User: The target is a CHY-type domain-containing protein from Dikarya: MSEAQTPTTADQAISPASPTAPAEEVAVVHGLEVTRLTQCAHWHSDRDIIAIRHKCCGRYYACISCHEALAQHEPAVWPRNERDAKAILCGNCRGELSIDEYLSCGSTCPTCKAAFNPGCANHYDLYFEME

The starting nanobody, numbered sequentially along its chain, is: QLQLVESGGGLVQPGGSLRLSCEASGFTFDINIYYWYRQAPGKQRELVAYITSRGTINYADSVKGRFTISRDNAKNTVYLQMNSLRPEDTAIYYCVTELREGGDMPKYWGKGTPVTVSS

A model of the two together, with the target as the first chain:
């Protein structure tokens, strides 16, 4: 709550990109210098366009480094039995994916076909219990 | 190799001031994000302030209005001006940055500079 109130804190509220649908409660992405596409000061390529909702706090962050910088609590990963949770936001279309959908999407948004950074697969265990 | 060297810590009475410095070397200074963290005995590290390459600044609520972060790209140095110091500001203060290395963004920590605020 408190991080989202300062435009220079990089906890800027990001308006939904959906053209005609009513806005939903997925609009706020936390991080340092977060763009409309959910890029941040750490990762800002054309493919760095997802945000992950963290198990520990329920908030979307643009990357793990943003969470480490701004969150003042211990991180937690999503357990395997919660993979139906909507925890990934596509920055291009603002659609939410479940963890299962994201892990099986081949680094491509199933809704809008935007390309995600495939290198994120090297870090899934920071967010999700992989086993 | 990247080095971060903090200085300016010490013993100070409540209400006093200190200016911490962090001199960076081994990489291009002006593209990095710099953080000050602190860790008090027996507590977890906490973020104190950061400054991005574009000049975006943030402070922890506990230090807002008392601490000022700044950077001098000509000197490859980040500063933390600490005013109105309180005993709860006692900690080891660390300068931190992140550098992109392939698909990773590892953190680099300085060795820390101790600050003690005590009568």
């Amino acid at each position: 709550m408190s991080e989202a109130q300062t435009p220079t804190t990089a906890d800027q509220a990001i308006s939904p990109a959906s053209p005609t649908a009513p806005a939903e409660e997925v609009a706020v992405v936390h991080g340092l210098e977060v763009t409309r596409l959910t890029q941040c000061a750490h990762w800002h390529s054309d493919r760095d366009i997802i945000a992950i909702r963290h198990k520990c706090c329920g908030r979307y962050y643009a990357c793990i480094s943003c969470h480490e910088a701004l969150a003042q609590h211990e991180p937690a990963v999503w357990p395997r039995n919660e993979r139906d949770a909507k925890a990934i936001l596509c920055g291009n279309c603002r659609g939410e994916l479940s963890i299962d959908e994201y892990l099986s999407c081949g680094s491509t948004c199933p809704t809008c076909k935007a390309a995600f950074n495939p290198g994120c697969a090297n870090h899934y265990d920071l967010y999700f219990e992989m086993e | 190799q990247l080095q971060l060297v903090e200085s300016g810590g010490g013993l100070v009475q409540p209400g006093g001031s200190l200016r911490l410095s962090c001199e960076a070397s081994g990489f291009t200074f002006d593209i990095n994000i710099y953080y000050w963290y602190r860790q008090a005995p027996g507590k977890q590290r906490e973020l104190v302030a950061y400054i991005t390459s574009r000049g975006t600044i943030n402070y922890a609520d506990s230090v807002k209005g008392r601490f000022t972060i700044s950077r001098d790209n000509a000197k490859n140095t980040v500063y933390l001006q600490m005013n109105s110091l309180r005993p709860e500001d006692t900690a080891i203060y660390y300068c931190v940055t992140e550098l992109r290395e392939g698909g990773d963004m590892p953190k680099y920590w300085g060795k820390g500079t101790p600050v003690t605020v005590s009568s």

Model: Every structure and binding outcome here is a computed prediction, not a measurement.

User: The first step is p.Asn32Ile in CDR1, where the binder's Asn32 has no steady target contact. Is the variant a stronger or weaker binder than the start?

Model: A stronger one, by prediction, so it becomes the parent. Ile32 only grazes target Ala41, while binder Arg54 gains a salt bridge with target Glu33. The benefit may be partly indirect.

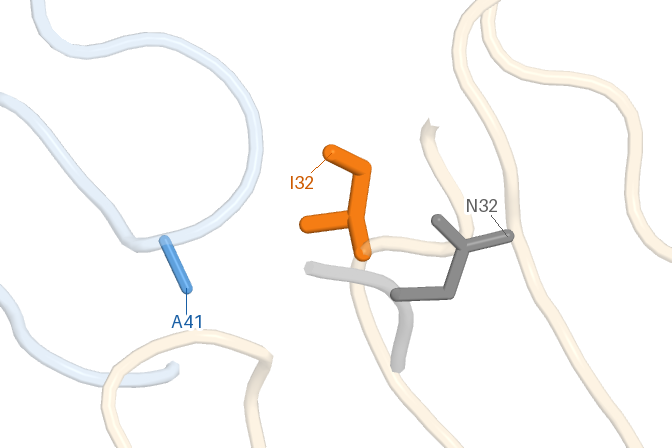
The p.Asn32Ile mutation beside target Ala41, with the old side chain gray, the new one orange and target residues blue. The close-ups each come from a single predicted structure, whose polar contacts are dashed; the text follows the consensus of the predictions, so the two can differ.

User: In the parent, CDR2 residue Asn58 makes no lasting contact. Is binding preserved with p.Asn58His?

Model: Yes, predicted binding is essentially preserved, and the parent stays. His58 finds no steady partner either, which probably explains the tolerance.

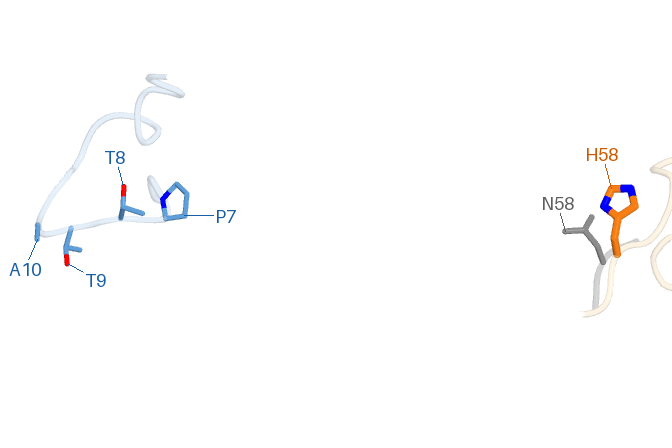
The p.Asn58His mutation with target Pro7, Thr8, Thr9 and Ala10.

User: CDR1 residue Ile33 rests against target Leu32 and His42, and CDR3 residue Gly103 brushes target Trp43 and His123. Rate p.Ile33Val with p.Gly103Asp as positive, negative or null for affinity.

Model: Strongly positive in the prediction, and both mutations enter the parent. Val33 keeps the Leu32 contact, while Asp103 hydrogen-bonds to target Asn122 and, through its own backbone, to His123. These bonds may anchor CDR3, and the smaller valine may fit more easily, but neither mutation can be credited alone.

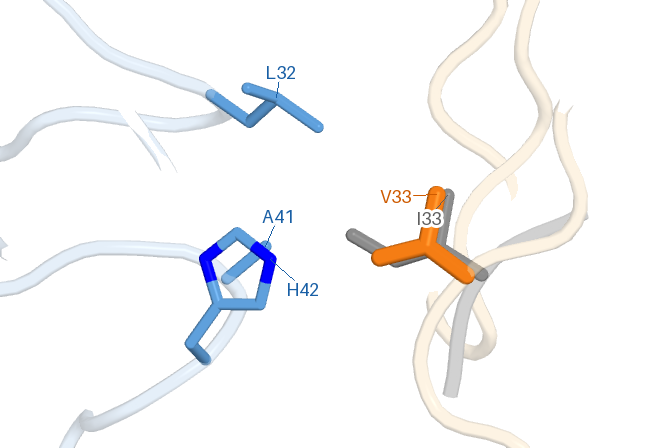
The p.Ile33Val mutation with target Leu32, Ala41 and His42.

User: Arg54 in CDR2 lies against target Glu33 in a salt bridge, and Gly102 in CDR3 skims target Trp43. Does p.Arg54Asp with p.Gly102Asp reduce binding?

Model: Yes, predicted binding falls sharply, and the pair is dropped. No reliable bound pose emerges. Aspartate at 54 could repel Glu33, though losing a flexible glycine may also matter.

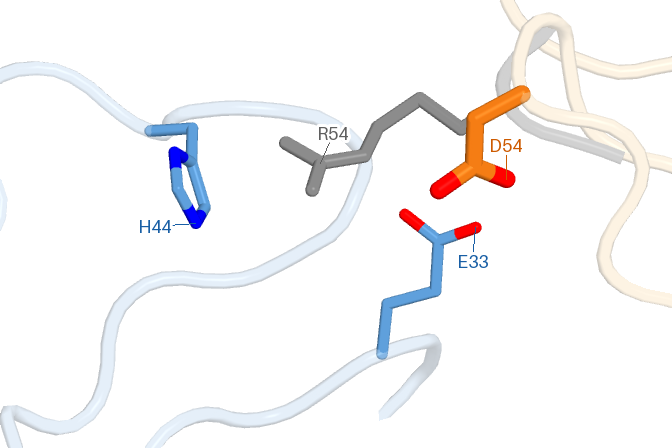
The p.Arg54Asp mutation overlaid on the parent's pose, with target Glu33 and His44.

User: Tyr50 in CDR2 leans on target Leu32. Tighter or looser binding after p.Tyr50Phe?

Model: Looser, as modelled, so tyrosine stays. Phe50 still meets Leu32, and binder Glu98 gains a hydrogen bond to target Ser65, but binder Tyr37 loses its bond to the backbone of target Ala69. Removing the hydroxyl may shift how this face of the nanobody sits.

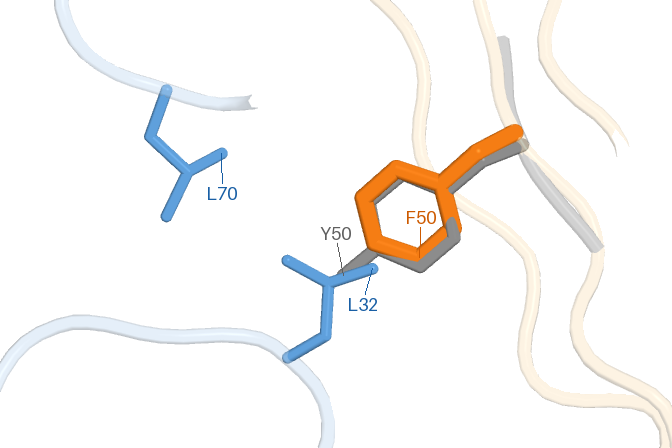
The p.Tyr50Phe mutation with target Leu32 and Leu70.

User: The parent's Ile32 now sits against target His42. Does p.Ile32Tyr make a stronger or weaker binder?

Model: A far weaker one is predicted, so isoleucine remains. The variant cannot be placed with confidence. A large aromatic ring may not fit beside His42.

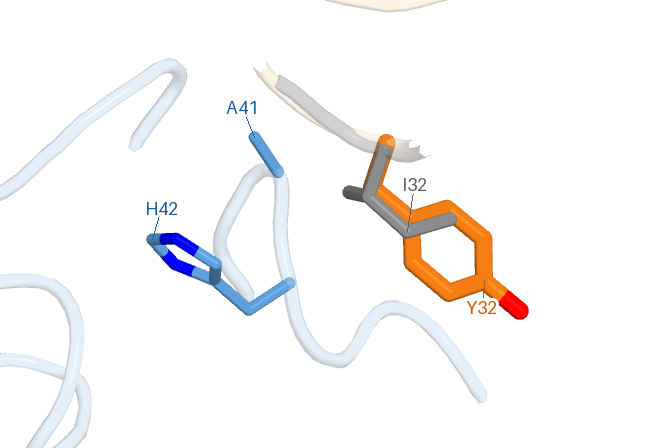
The p.Ile32Tyr mutation overlaid on the parent's pose, with target Ala41 and His42.

User: In CDR2, Tyr50 covers target Leu32, while Thr56 touches and hydrogen-bonds to target Glu33. Is binding preserved with p.Tyr50Arg and p.Thr56Ser?

Model: No, computed binding is greatly reduced, and neither is kept. With no dependable pose, the cause is uncertain. Arginine may suit the nonpolar leucine poorly, and serine lacks a methyl group that could aid packing.

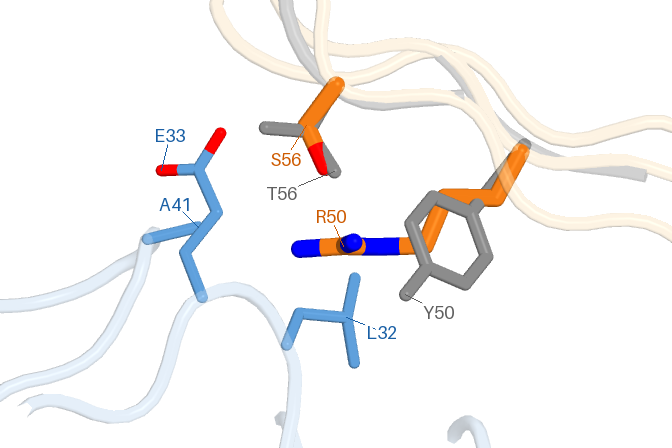
The p.Tyr50Arg and p.Thr56Ser mutations overlaid on the parent's pose, with target Leu32, Glu33 and Ala41.

User: Tyr35 in CDR1 contacts target Leu32 and Ala69 and hydrogen-bonds to target His42. Binder Asp103 bonds to target Asn122 and His123. Is p.Tyr35Gln with p.Asp103Thr positive, negative or null?

Model: Strongly negative for predicted affinity, so the parent stands. Gln35 merely brushes Ala69, and Thr103 grazes target Trp43. Binder Glu98 gains packing against His42, and binder Arg100 bonds to the backbone of target Ala41, but these apparently cannot replace the ring's packing and the lost hydrogen bonds.

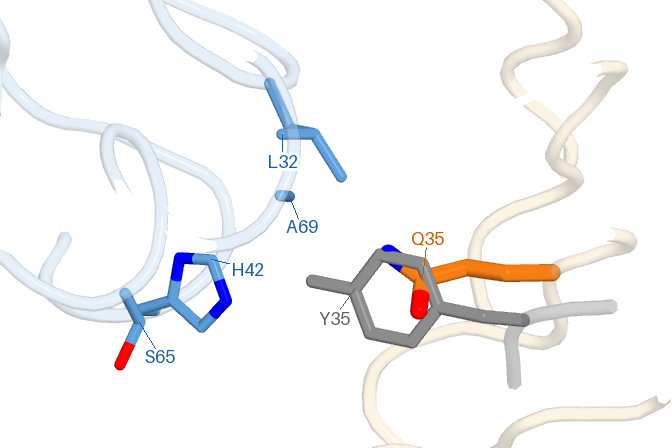
The p.Tyr35Gln mutation with target Leu32, His42, Ser65 and Ala69.

User: Asp104 in CDR3 lightly touches target Trp43 and His123. Does p.Asp104Val reduce binding?

Model: No, modelled binding holds, and the parent is unchanged. Val104 just reaches Trp43, suggesting a peripheral position whose charge matters little.

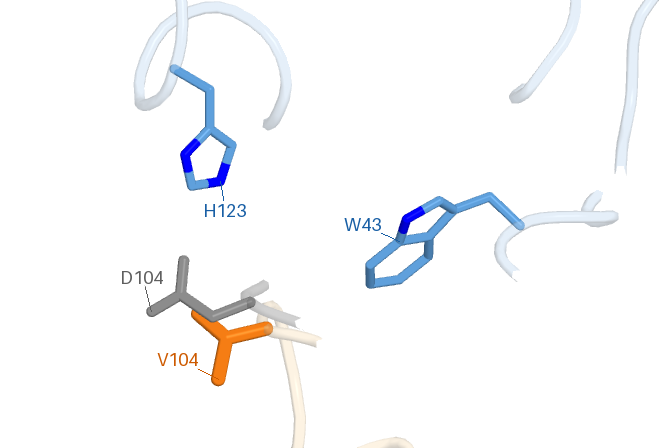
The p.Asp104Val mutation with target Trp43 and His123.

User: Back to binder Tyr50, which rests on target Leu32. Tighter or looser after p.Tyr50Trp?

Model: Neither, really, by prediction, so the parent keeps tyrosine. Trp50 contacts target Leu32 and Ala69 and hydrogen-bonds to the Ala69 backbone. Binder Leu47, Glu98 and Asp103 gain contacts with target Ala69, Ser65 and Gly119, respectively. However, binder Tyr35 loses its packing against Leu32 and Ala69, and binder Tyr37 its bond to Ala69. Unlike phenylalanine, tryptophan replaces that bond, which may help it break even.

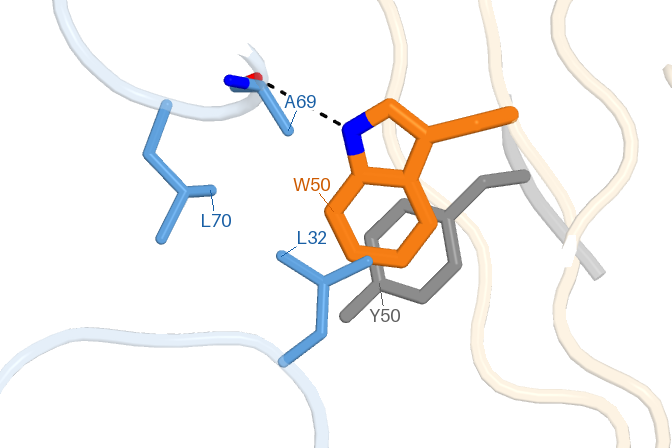
The p.Tyr50Trp mutation with target Leu32, Ala69 and Leu70.

User: Glu98 in CDR3 hydrogen-bonds to target His42 but lies near the like-charged target Glu68. Is the p.Glu98Phe variant stronger or weaker than the parent?

Model: Much weaker, as computed, and it is set aside. Phe98 presses against target His42 and Ser65 but cannot make the hydrogen bond. That loss, or the ring's bulk, seems to outweigh any relief from repulsion.

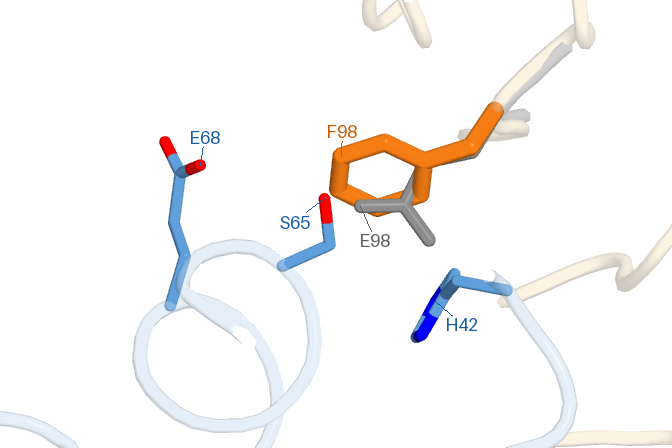
The p.Glu98Phe mutation with target His42, Ser65 and Glu68.

User: Binder Ile32 contacts target His42, and binder Thr56 touches and bonds to target Glu33. Is binding preserved with p.Ile32Ser and p.Thr56Trp?

Model: No, it is expected to drop steeply, so both are discarded. No trustworthy pose shows why. Serine may offer too little nonpolar surface, and tryptophan may crowd Glu33 while removing a bonding hydroxyl.

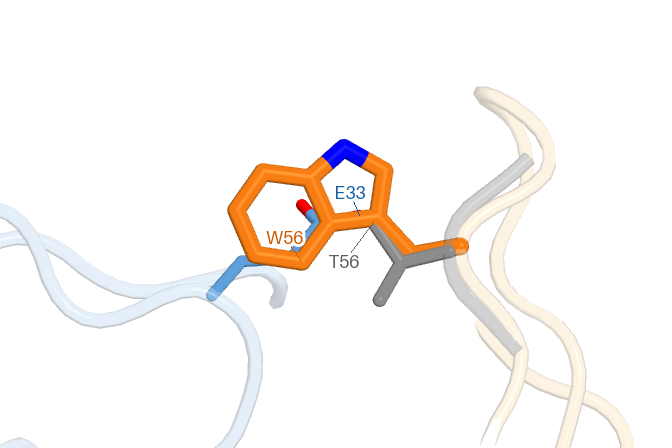
The p.Thr56Trp mutation overlaid on the parent's pose, with target Glu33.

User: With binder Ile32 on target His42, and binder Asp103 bonded to target Asn122 and His123, rate p.Ile32Met plus p.Asp103Ile as positive, negative or null.

Model: Negative by a wide predicted margin, leaving the parent in place. The binding geometry is unresolved. Isoleucine at 103 cannot form a side-chain hydrogen bond, and flexible methionine may pack less neatly, but their effects cannot be separated.

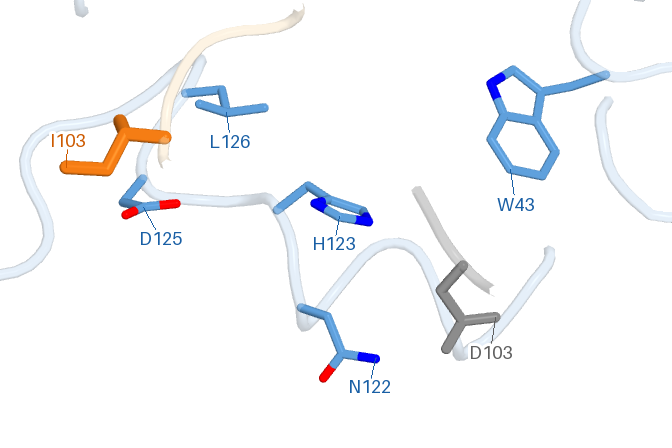
The p.Asp103Ile mutation overlaid on the parent's pose, with target Trp43, Asn122 and His123.

User: Binder Arg54 lies along target Glu33 and pairs with its charge. Does p.Arg54Tyr reduce binding?

Model: Yes, a large reduction is predicted, so arginine stays. Tyr54 still touches Glu33 but forms no salt bridge. This points to the positive charge as what matters, consistent with the earlier aspartate variant.

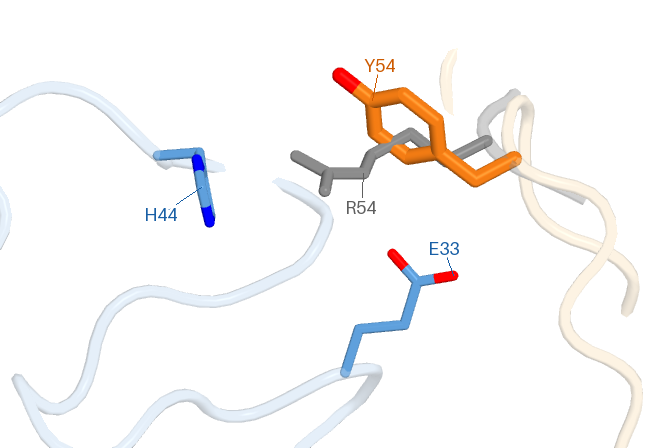
The p.Arg54Tyr mutation with target Glu33 and His44.

User: Val33 in CDR1 meets target Leu32, and Met105 in CDR3 nestles against target His42 and Trp43. Tighter or looser after p.Val33Gln with p.Met105Asn?

Model: Far looser in the prediction, and neither carries forward. The complex has no convincing arrangement. Both mutations put polar amides where nonpolar side chains pack, which plausibly makes burial costly.

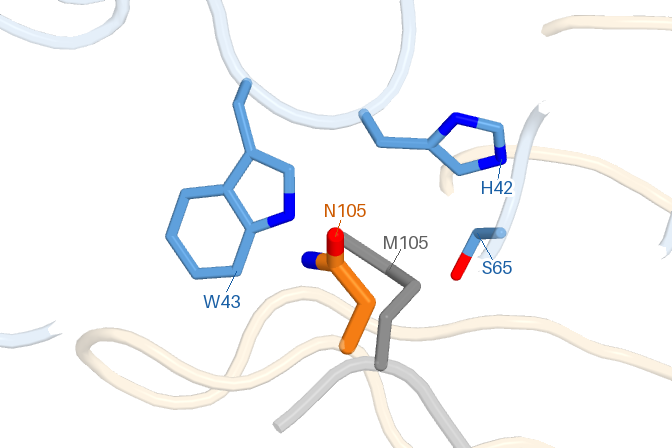
The p.Met105Asn mutation overlaid on the parent's pose, with target His42, Trp43 and Ser65.

User: Lys107 in CDR3 forms a salt bridge with target Glu68. Does p.Lys107Arg give a stronger or weaker binder?

Model: A stronger one, as modelled, and it becomes the parent. Arg107 lies against Glu68, though without the salt bridge. Binder Glu98 gains packing against target His42 and no longer sits close to Glu68, so the gain may come from easing that repulsion.

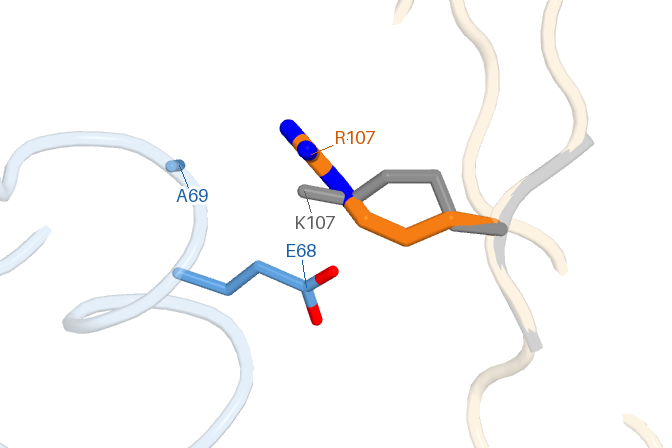
The p.Lys107Arg mutation with target Glu68 and Ala69.

User: Which variant ranks highest overall?

Model: The one carrying p.Asn32Ile, p.Ile33Val, p.Gly103Asp and p.Lys107Arg. It has a confidently modelled interface and is predicted to bind far better than the start: QLQLVESGGGLVQPGGSLRLSCEASGFTFDIIVYYWYRQAPGKQRELVAYITSRGTINYADSVKGRFTISRDNAKNTVYLQMNSLRPEDTAIYYCVTELREGDDMPRYWGKGTPVTVSS

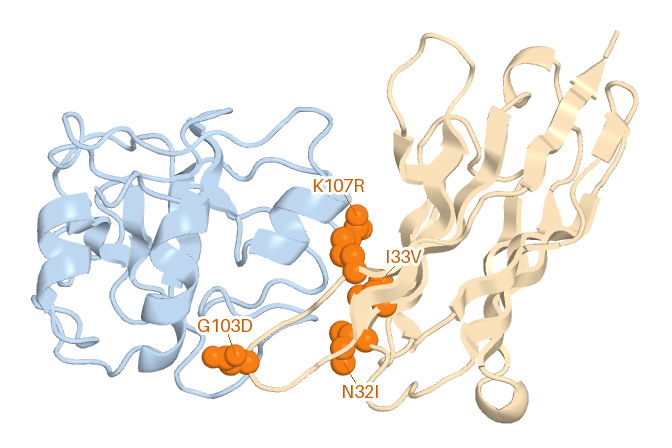
The whole final complex, with the target pale blue, the binder pale orange and side chains that differ from the start as orange spheres.

User: What does this target want from a binder?

Model: The predictions favor surrounding target Glu33 with a positive charge at binder position 54 and hydrogen bonds from Thr52 and Thr56. Against target Leu32, His42 and Trp43, they favor nonpolar packing from binder Ile32, Val33 and Met105, with Tyr35 and either tyrosine or tryptophan at 50.

Hydrogen bonds complete the modelled interface. Binder Tyr35 and Glu98 reach target His42, while binder Tyr37, Gln44 and Arg100 reach the target backbone. The backbone of binder Asp103 bonds to target His123, although the bond to Asn122 is absent from the final design. Beside target Glu68, arginine is preferred to lysine at binder position 107.

Binder positions 58 and 104 tolerate the mutations tried. The predictions disfavor tyrosine at 32 or 54 and phenylalanine at 50 or 98. Less certainly, because those mutations come in pairs, they also disfavor making the packing residues polar or replacing Thr56 or Asp103.